# Mutations in a minibinder against a YdhG-like domain-containing protein

## The starting design

The starting design was a helical minibinder of 72 residues, modelled against a YdhG-like domain-containing protein from Bacteroidota. All structures and binding effects described here were computed, and none is an experimental measurement.

Target sequence: MSSKNVTDFIANLDHPFKKEFLELRKVILENIPNGNEHIKWNAPSYQINDTDFLTFKLMPPKNIQLVFHRGAKVKEMPKDKLIEDAFGLLKWAANDRAVATFNSMEEVENLKFQLIETINKWVKAL

Starting binder sequence: SLSYEERIRAEVDRIIQLDLESAEKAIDKLVKRGVSISDLEYAAARAFQNNKYELADFVDQRIEAIKEKQNQ

Structure prediction before any mutation:
């Protein structure tokens, strides 16, 4: 899937937190210079070296969530959480899968640095 | 009565509520029945939306396997 498909997705997106989504998308794109953007699981998703690692979760439409993961091709599960979450940004579903949640534009702005550092750490641990 | 597409989508919505092992078996039955890649993409998205992350990955693996066979 190409960035044109993401452009069409955005044009058709009717979401109460669309402004927050757009700001988070900007932050992600600015911080994955060698990455790609496409649609996965009916949402924008981001790849490094053809591996999806960060995917928007837009449903239910009560907030914006970002799911950090290692894509569909499963490797051995890490014995501990994939990264140290010093900021407490992430809620962990598995050692290699975690969720950041943003409930308002204020939260997006206040957590921007932490999100950027988390992206950098996650990409290094892929 | 429901259309074929509506029946498959309803079946998917029931499958994602099963325990992981049972859901995986049910997805493999759908693949054997020849459901479309579009229907499987619906299943992966529904699993993801319901926090069934391992199932979403499983369905994606099946989609990729189908695409690989189509390229043979």
């Amino acid at each position: 899937m190409s960035s044109k498909n993401v452009t069409d997705f955005i044009a058709n997106l009717d979401h109460p937190f669309k402004k927050e989504f757009l700001e988070l998308r900007k932050v992600i794109l600015e911080n994955i210079p060698n990455g790609n953007e496409h649609i996965k699981w009916n949402a924008p998703s981001y790849q490094i070296n053809d591996t999806d690692f960060l995917t928007f979760k837009l449903m239910p439409p009560k907030n914006i969530q970002l799911v950090f993961h290692r894509g569909a091709k499963v490797k051995e599960m890490p014995k501990d959480k994939l990264i140290e979450d010093a900021f407490g940004l992430l809620k962990w579903a598995a050692n290699d899968r975690a969720v950041a949640t943003f409930n308002s534009m204020e939260e997006v702005e206040n957590l921007k640095f932490q999100l950027i550092e988390t992206i950098n750490k996650w990409v290094k641990a892929l | 009565s429901l259309s074929y597409e509506e029946r498959i989508r309803a079946e998917v919505d029931r499958i994602i509520q099963l325990d992981l092992e049972s859901a995986e078996k049910a997805i493999d039955k759908l693949v054997k029945r020849g459901v479309s890649i579009s229907d499987l993409e619906y299943a992966a998205a529904r699993a993801f939306q319901n926090n069934k992350y391992e199932l979403a990955d499983f369905v994606d693996q099946r989609i990729e396997a189908i695409k690989e066979k189509q390229n043979q």

The binder faced the target with helices 3 and 4. From helix 3, F48 lay against target W41 and the strand residues T55, F56, K57 and V67, while A45 touched target W41 and Q49 touched target M59. In the connecting loop, binder N51 hydrogen-bonded to target K57.

From helix 4, Y53 rested on target V67, A93 and R97, and A56 on target W41. Binder D57 and D60 formed salt bridges with target R97 and K40, respectively, and binder Q61 hydrogen-bonded to the backbone of target A72.

Each candidate was compared with its parent, the best design up to that point.

## F to M at position 48, Y to P at position 53

This pair was predicted to weaken binding greatly. Of the target residues around binder F48, methionine kept only W41, and P53 reached only target R97. Binder N51 also lost its hydrogen bond. Removing both rings probably left the strand surface poorly covered, and proline may have disturbed helix 4.

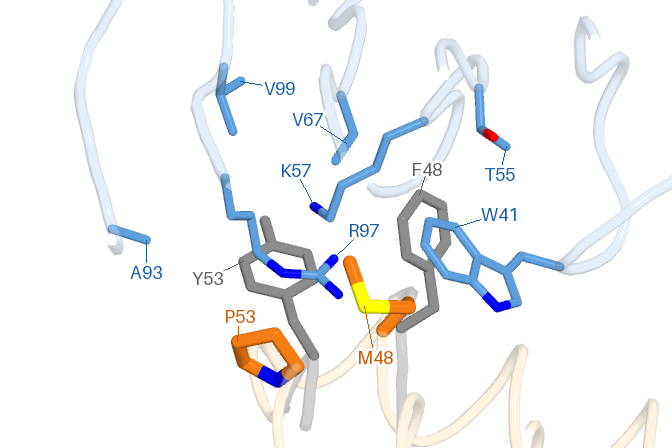
F to M at position 48 and Y to P at position 53 near target W41, V67 and R97, with old side chains gray, new ones orange and target residues blue. Throughout, dashed lines are the polar contacts of just the one model drawn; the text goes by what most predictions agree on, which may be fewer bonds.

## F to L at position 48, N to L at position 51

The candidate came out behind in the prediction. Binder L48 touched only target W41. L51 gave up the hydrogen bond to target K57, instead lying against K57, V67 and R97 and bonding to R97 through its backbone. The binder adopted a different pose, so these contacts were not simple additions to the original interface.

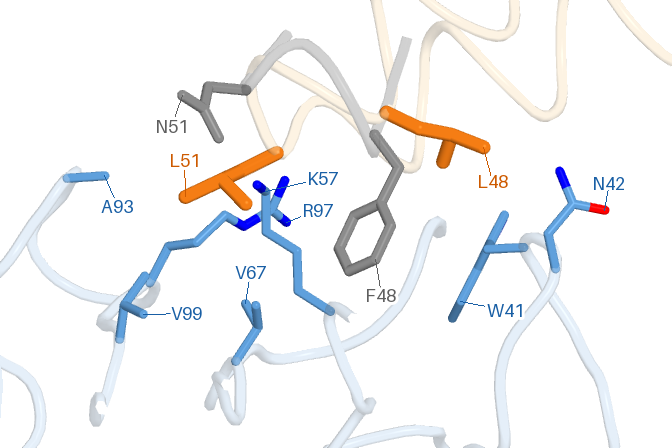
F to L at position 48 and N to L at position 51, with target W41, K57, V67 and R97.

## A to T at position 45, Y to F at position 53

The modelled interaction got stronger, and this candidate became the parent. Binder T45 touched target W41, as alanine had. F53 kept the tyrosine's contacts and added target V99. A ring without a hydroxyl may suit this valine-lined patch better, although the threonine could also have contributed.

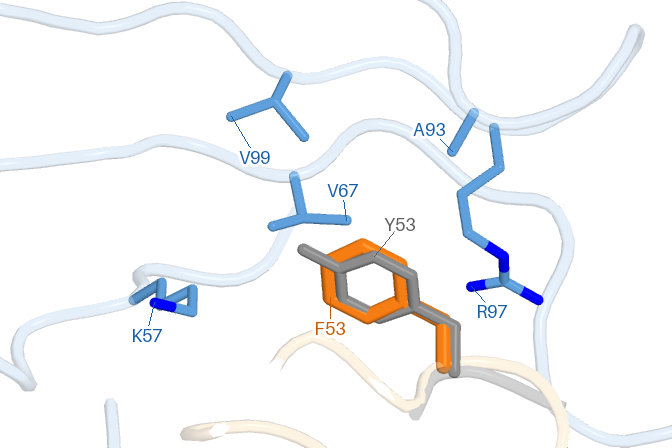
Y to F at position 53, with target V67, A93, R97 and V99.

## Q to F at position 49, D to F at position 57

These mutations were predicted to be strongly deleterious. Binder F49 touched target N42 and M59 but lacked the glutamine's backbone hydrogen bond to K57. Binder F57 spread across target W41, H69, G71 and R97 at the cost of the salt bridge. Binder E54 paired with R97 instead, but F53 left target V67 and D60 lost a hydrogen bond to target W41. The new rings apparently did not repay these losses.

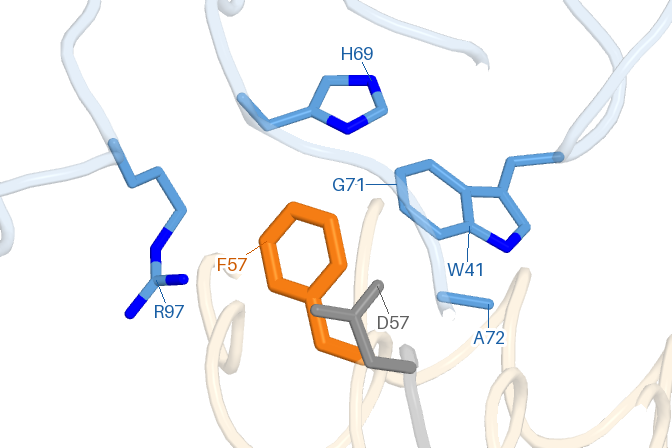
D to F at position 57, with target W41, H69, G71 and R97.

## D to Y at position 57, Q to Y at position 61

Predicted binding weakened. Binder Y57 made broad contact and hydrogen-bonded to target H69 and R97, while binder E54 again took over the salt bridge. Y61, however, found no lasting partner and lost the bond to the target A72 backbone. Either that loss or the removal of the aspartate could have outweighed the new contacts.

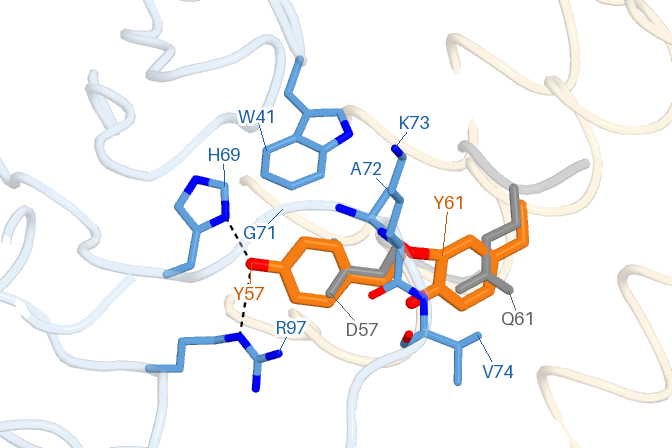
D to Y at position 57 and Q to Y at position 61, with target H69, A72 and R97.

## A to G at position 44, Q to R at position 61

This candidate came out ahead in the prediction and replaced the parent. Binder G44, in helix 3, only grazed target W41, like the alanine before it. R61 preserved the hydrogen bond to the target A72 backbone and extended to V74, while binder D60 traded its contacts with target W41 for one with A72. Arginine plausibly suited this loop because it combines hydrogen-bond donors with a long nonpolar stem, but its effect was not isolated.

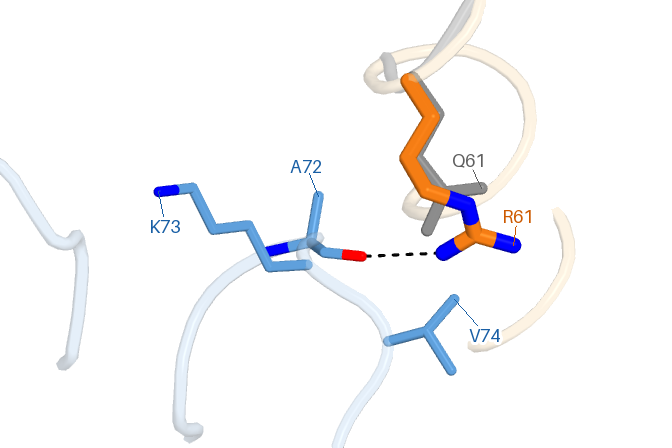
Q to R at position 61, with target A72, K73 and V74.

## F to Y at position 53, A to R at position 56

The modelled interaction became much weaker. Restoring tyrosine kept target V67 and R97 in contact but lost V99. Binder R56 touched target W41, as alanine had, and found no new partner. The contacts did not explain so large a drop, though a long cationic side chain may fit poorly beside target K40 and W41.

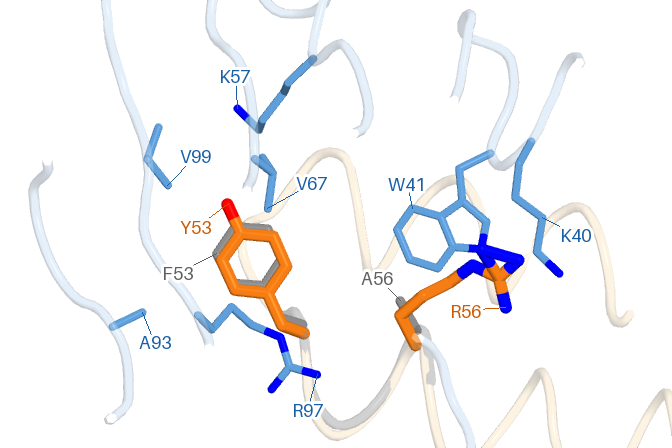
F to Y at position 53 and A to R at position 56, with target W41, V67, R97 and V99.

## N to Y at position 51, F to T at position 53

A large loss of binding was predicted. Binder Y51 leaned on target K57 and hydrogen-bonded to Q65 instead. T53 kept target V67 and made a backbone hydrogen bond to R97, but no longer lay against R97 or V99. Binder Q49 also left target M59. Threonine was probably too small to replace the ring.

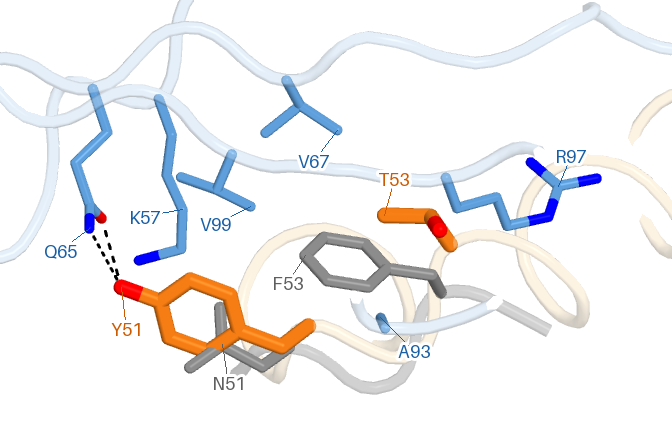
N to Y at position 51 and F to T at position 53, with target K57, Q65, V67 and R97.

## F to I at position 48, F to Y at position 53, D to F at position 60

The candidate fell far behind in the prediction, and its position on the target was too uncertain to assign contacts. It had changed both rings covering the target strands and removed the carboxylate that paired with target K40, so no single cause could be identified.

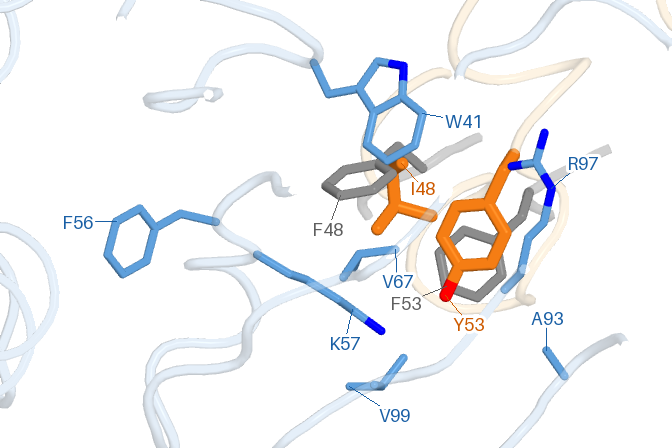
F to I at position 48 and F to Y at position 53, with target W41, K57, V67 and R97.

## G to N at position 44, F to A at position 48, A to V at position 56

Binding was predicted to weaken sharply, and no reliable arrangement emerged. All three binder positions had bordered target W41. Alanine could not have filled the space of the F48 ring, and the larger residues at 44 and 56 may have added crowding.

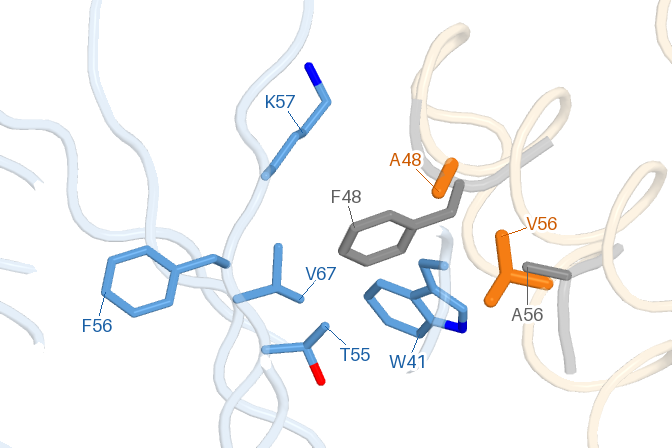
F to A at position 48 and A to V at position 56, with target W41, F56, K57 and V67.

## T to I at position 45, F to N at position 48, Q to S at position 49

These helix 3 mutations were predicted to be highly deleterious, and left the binding mode unresolved. A small polar amide was probably a poor substitute for the ring between target W41 and V67, and serine offered less reach toward target M59.

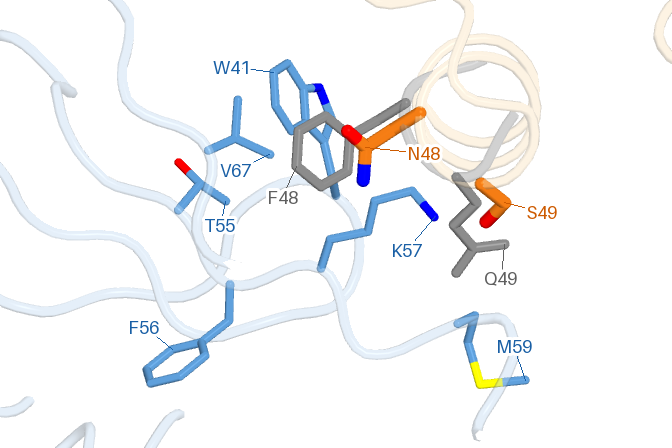
F to N at position 48 and Q to S at position 49, with target W41, K57, M59 and V67.

## G to V at position 44, T to I at position 45

The modelled interaction weakened substantially. Binder V44 now rested on target W41, and I45 reached target N42 as well as W41. These added contacts did not account for the outcome, but two bulky, β-branched neighbors may have left too little room for the target loop.

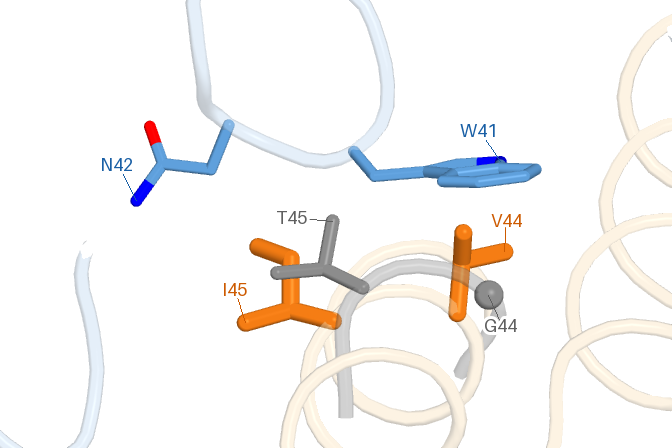
G to V at position 44 and T to I at position 45, with target W41 and N42.

## G to L at position 44, D to W at position 60

This pair came out far behind in the prediction, with no dependable placement of the binder. Leucine added bulk beside target W41, and tryptophan removed the charge that complemented target K40. Either change might have disrupted the fit around that loop.

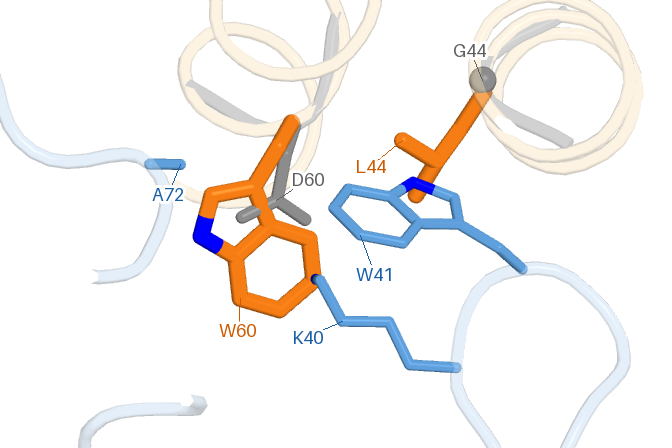
G to L at position 44 and D to W at position 60, laid onto the parent's pose, with target K40, W41 and A72.

## Q to N at position 49, F to W at position 53, I to A at position 66

These mutations were predicted to strengthen binding, and all were carried forward. Binder W53 retained target V67, R97 and V99 and added K57. N49 preserved the glutamine's contacts with target K57 and M59, and position 66, in helix 4, made no persistent contact before or after. Binder D60 and I63 came against target W41 as A56 withdrew. The broader indole, covering valines and the stems of basic side chains, was a plausible but untested source of the gain.

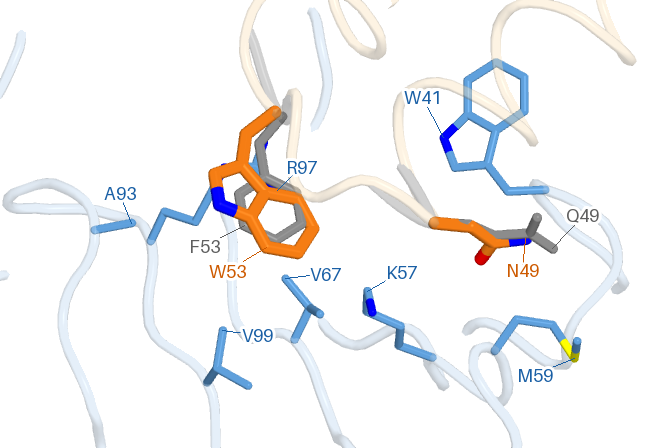
Q to N at position 49 and F to W at position 53, with target K57, M59, V67, R97 and V99.

## R to Y at position 61, E to V at position 64

The predicted effect was deleterious. Binder Y61 again failed to engage the target, losing the arginine's hold on A72 and V74. Further along helix 4, V64 lost the glutamate's marginal contact with target K40. Binder W53 also slipped off target V99. The result was consistent with a preference for a flexible hydrogen-bond donor at 61.

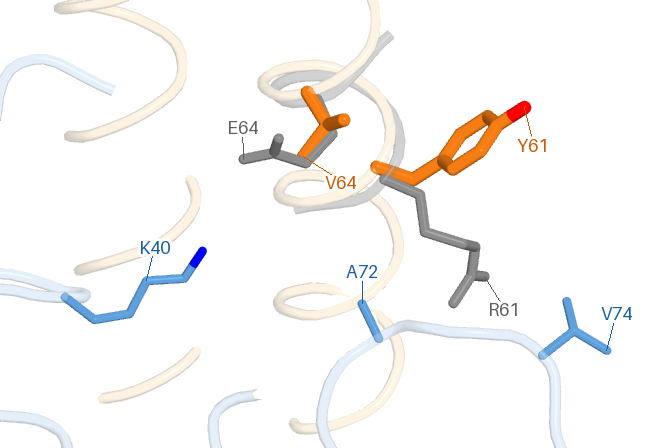
R to Y at position 61 and E to V at position 64, with target K40, A72 and V74.

## F to I at position 48, D to L at position 57

Predicted binding dropped steeply. Binder I48 kept target W41 and K57 but lost T55, F56 and V67. L57 touched only target W41 and could not form the salt bridge with R97. Binder N49 also lost its backbone hydrogen bond. Aliphatic side chains apparently reproduced neither the ring's reach nor the charge pairing.

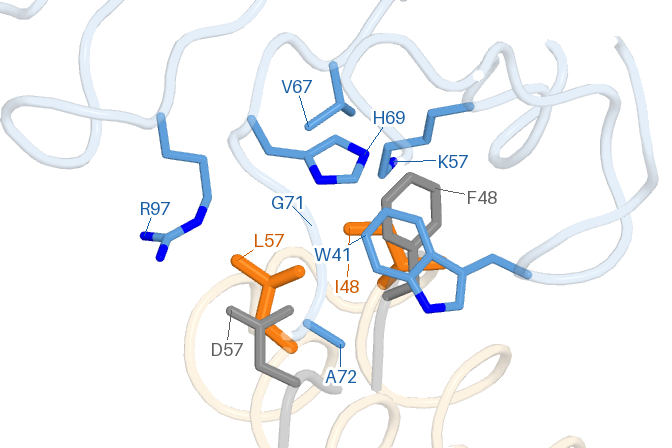
F to I at position 48 and D to L at position 57, with target W41, K57, V67 and R97.

## F to M at position 48, R to H at position 61

The candidate trailed its parent by a wide margin in the prediction. Binder M48 reached only target W41 and K57, and N49 again lost its backbone hydrogen bond. The shorter H61 merely brushed target A72 and V74, without the arginine's hydrogen bond. Both helices thus seemed less well anchored.

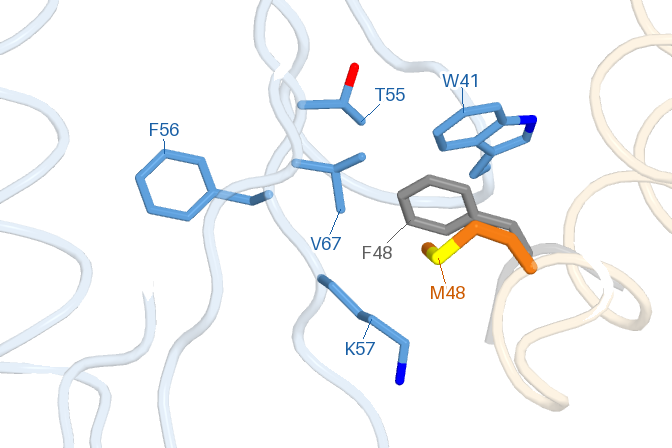
F to M at position 48, with target W41, T55, F56, K57 and V67.

## F to V at position 48, D to H at position 60

A much weaker interaction was predicted, and the binder could not be placed with confidence. Valine was probably too short to span from target W41 to the strands, and histidine lacked the negative charge to pair with target K40.

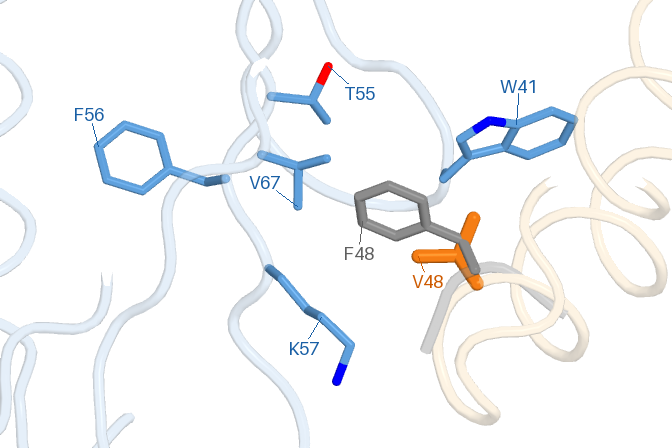
F to V at position 48, with target W41, T55, F56, K57 and V67.

## The final design

The best design overall was the candidate that introduced N49, W53 and A66, having inherited G44, T45 and R61. It came out far ahead of the starting design in the prediction, and its interface was modelled with confidence.

Final binder sequence: SLSYEERIRAEVDRIIQLDLESAEKAIDKLVKRGVSISDLEYAGTRAFNNNKWELADFVDRRIEAAKEKQNQ

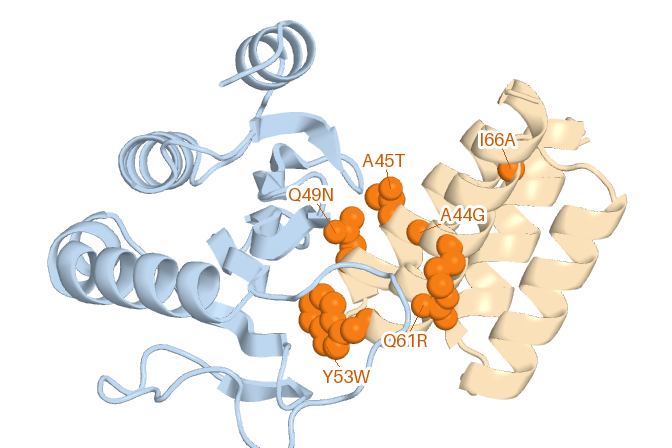
The final complex, with the target pale blue, the binder pale orange and side chains that differ from the start as orange spheres.

## What the target wants from a binder

Every candidate combined mutations, so preferences at single positions remain inferences. The predictions favored two aromatic anchors on the target strands. One was binder F48, bridging target W41 and the surface formed by T55, F56, K57 and V67. Every candidate that replaced it fell behind, even with another hydrophobic residue. The other was a large ring at binder position 53, covering target V67, R97 and V99. Phenylalanine and then tryptophan appeared there in improved candidates, whereas proline, threonine and a return to tyrosine accompanied losses.

Around these anchors, the predictions favored complementary polar residues: binder D57 and D60 opposite target R97 and K40, N51 bonding to target K57, and a long donor such as R61 reaching the target A72 backbone. Either glutamine or asparagine at binder position 49 maintained contact with target M59. Beside target W41, they favored compact residues at binder positions 44, 45 and 56.

The predictions argued against crowding target W41, shrinking either anchor, or exchanging the salt bridges and hydrogen bonds for bulky side chains, even when those touched more of the target.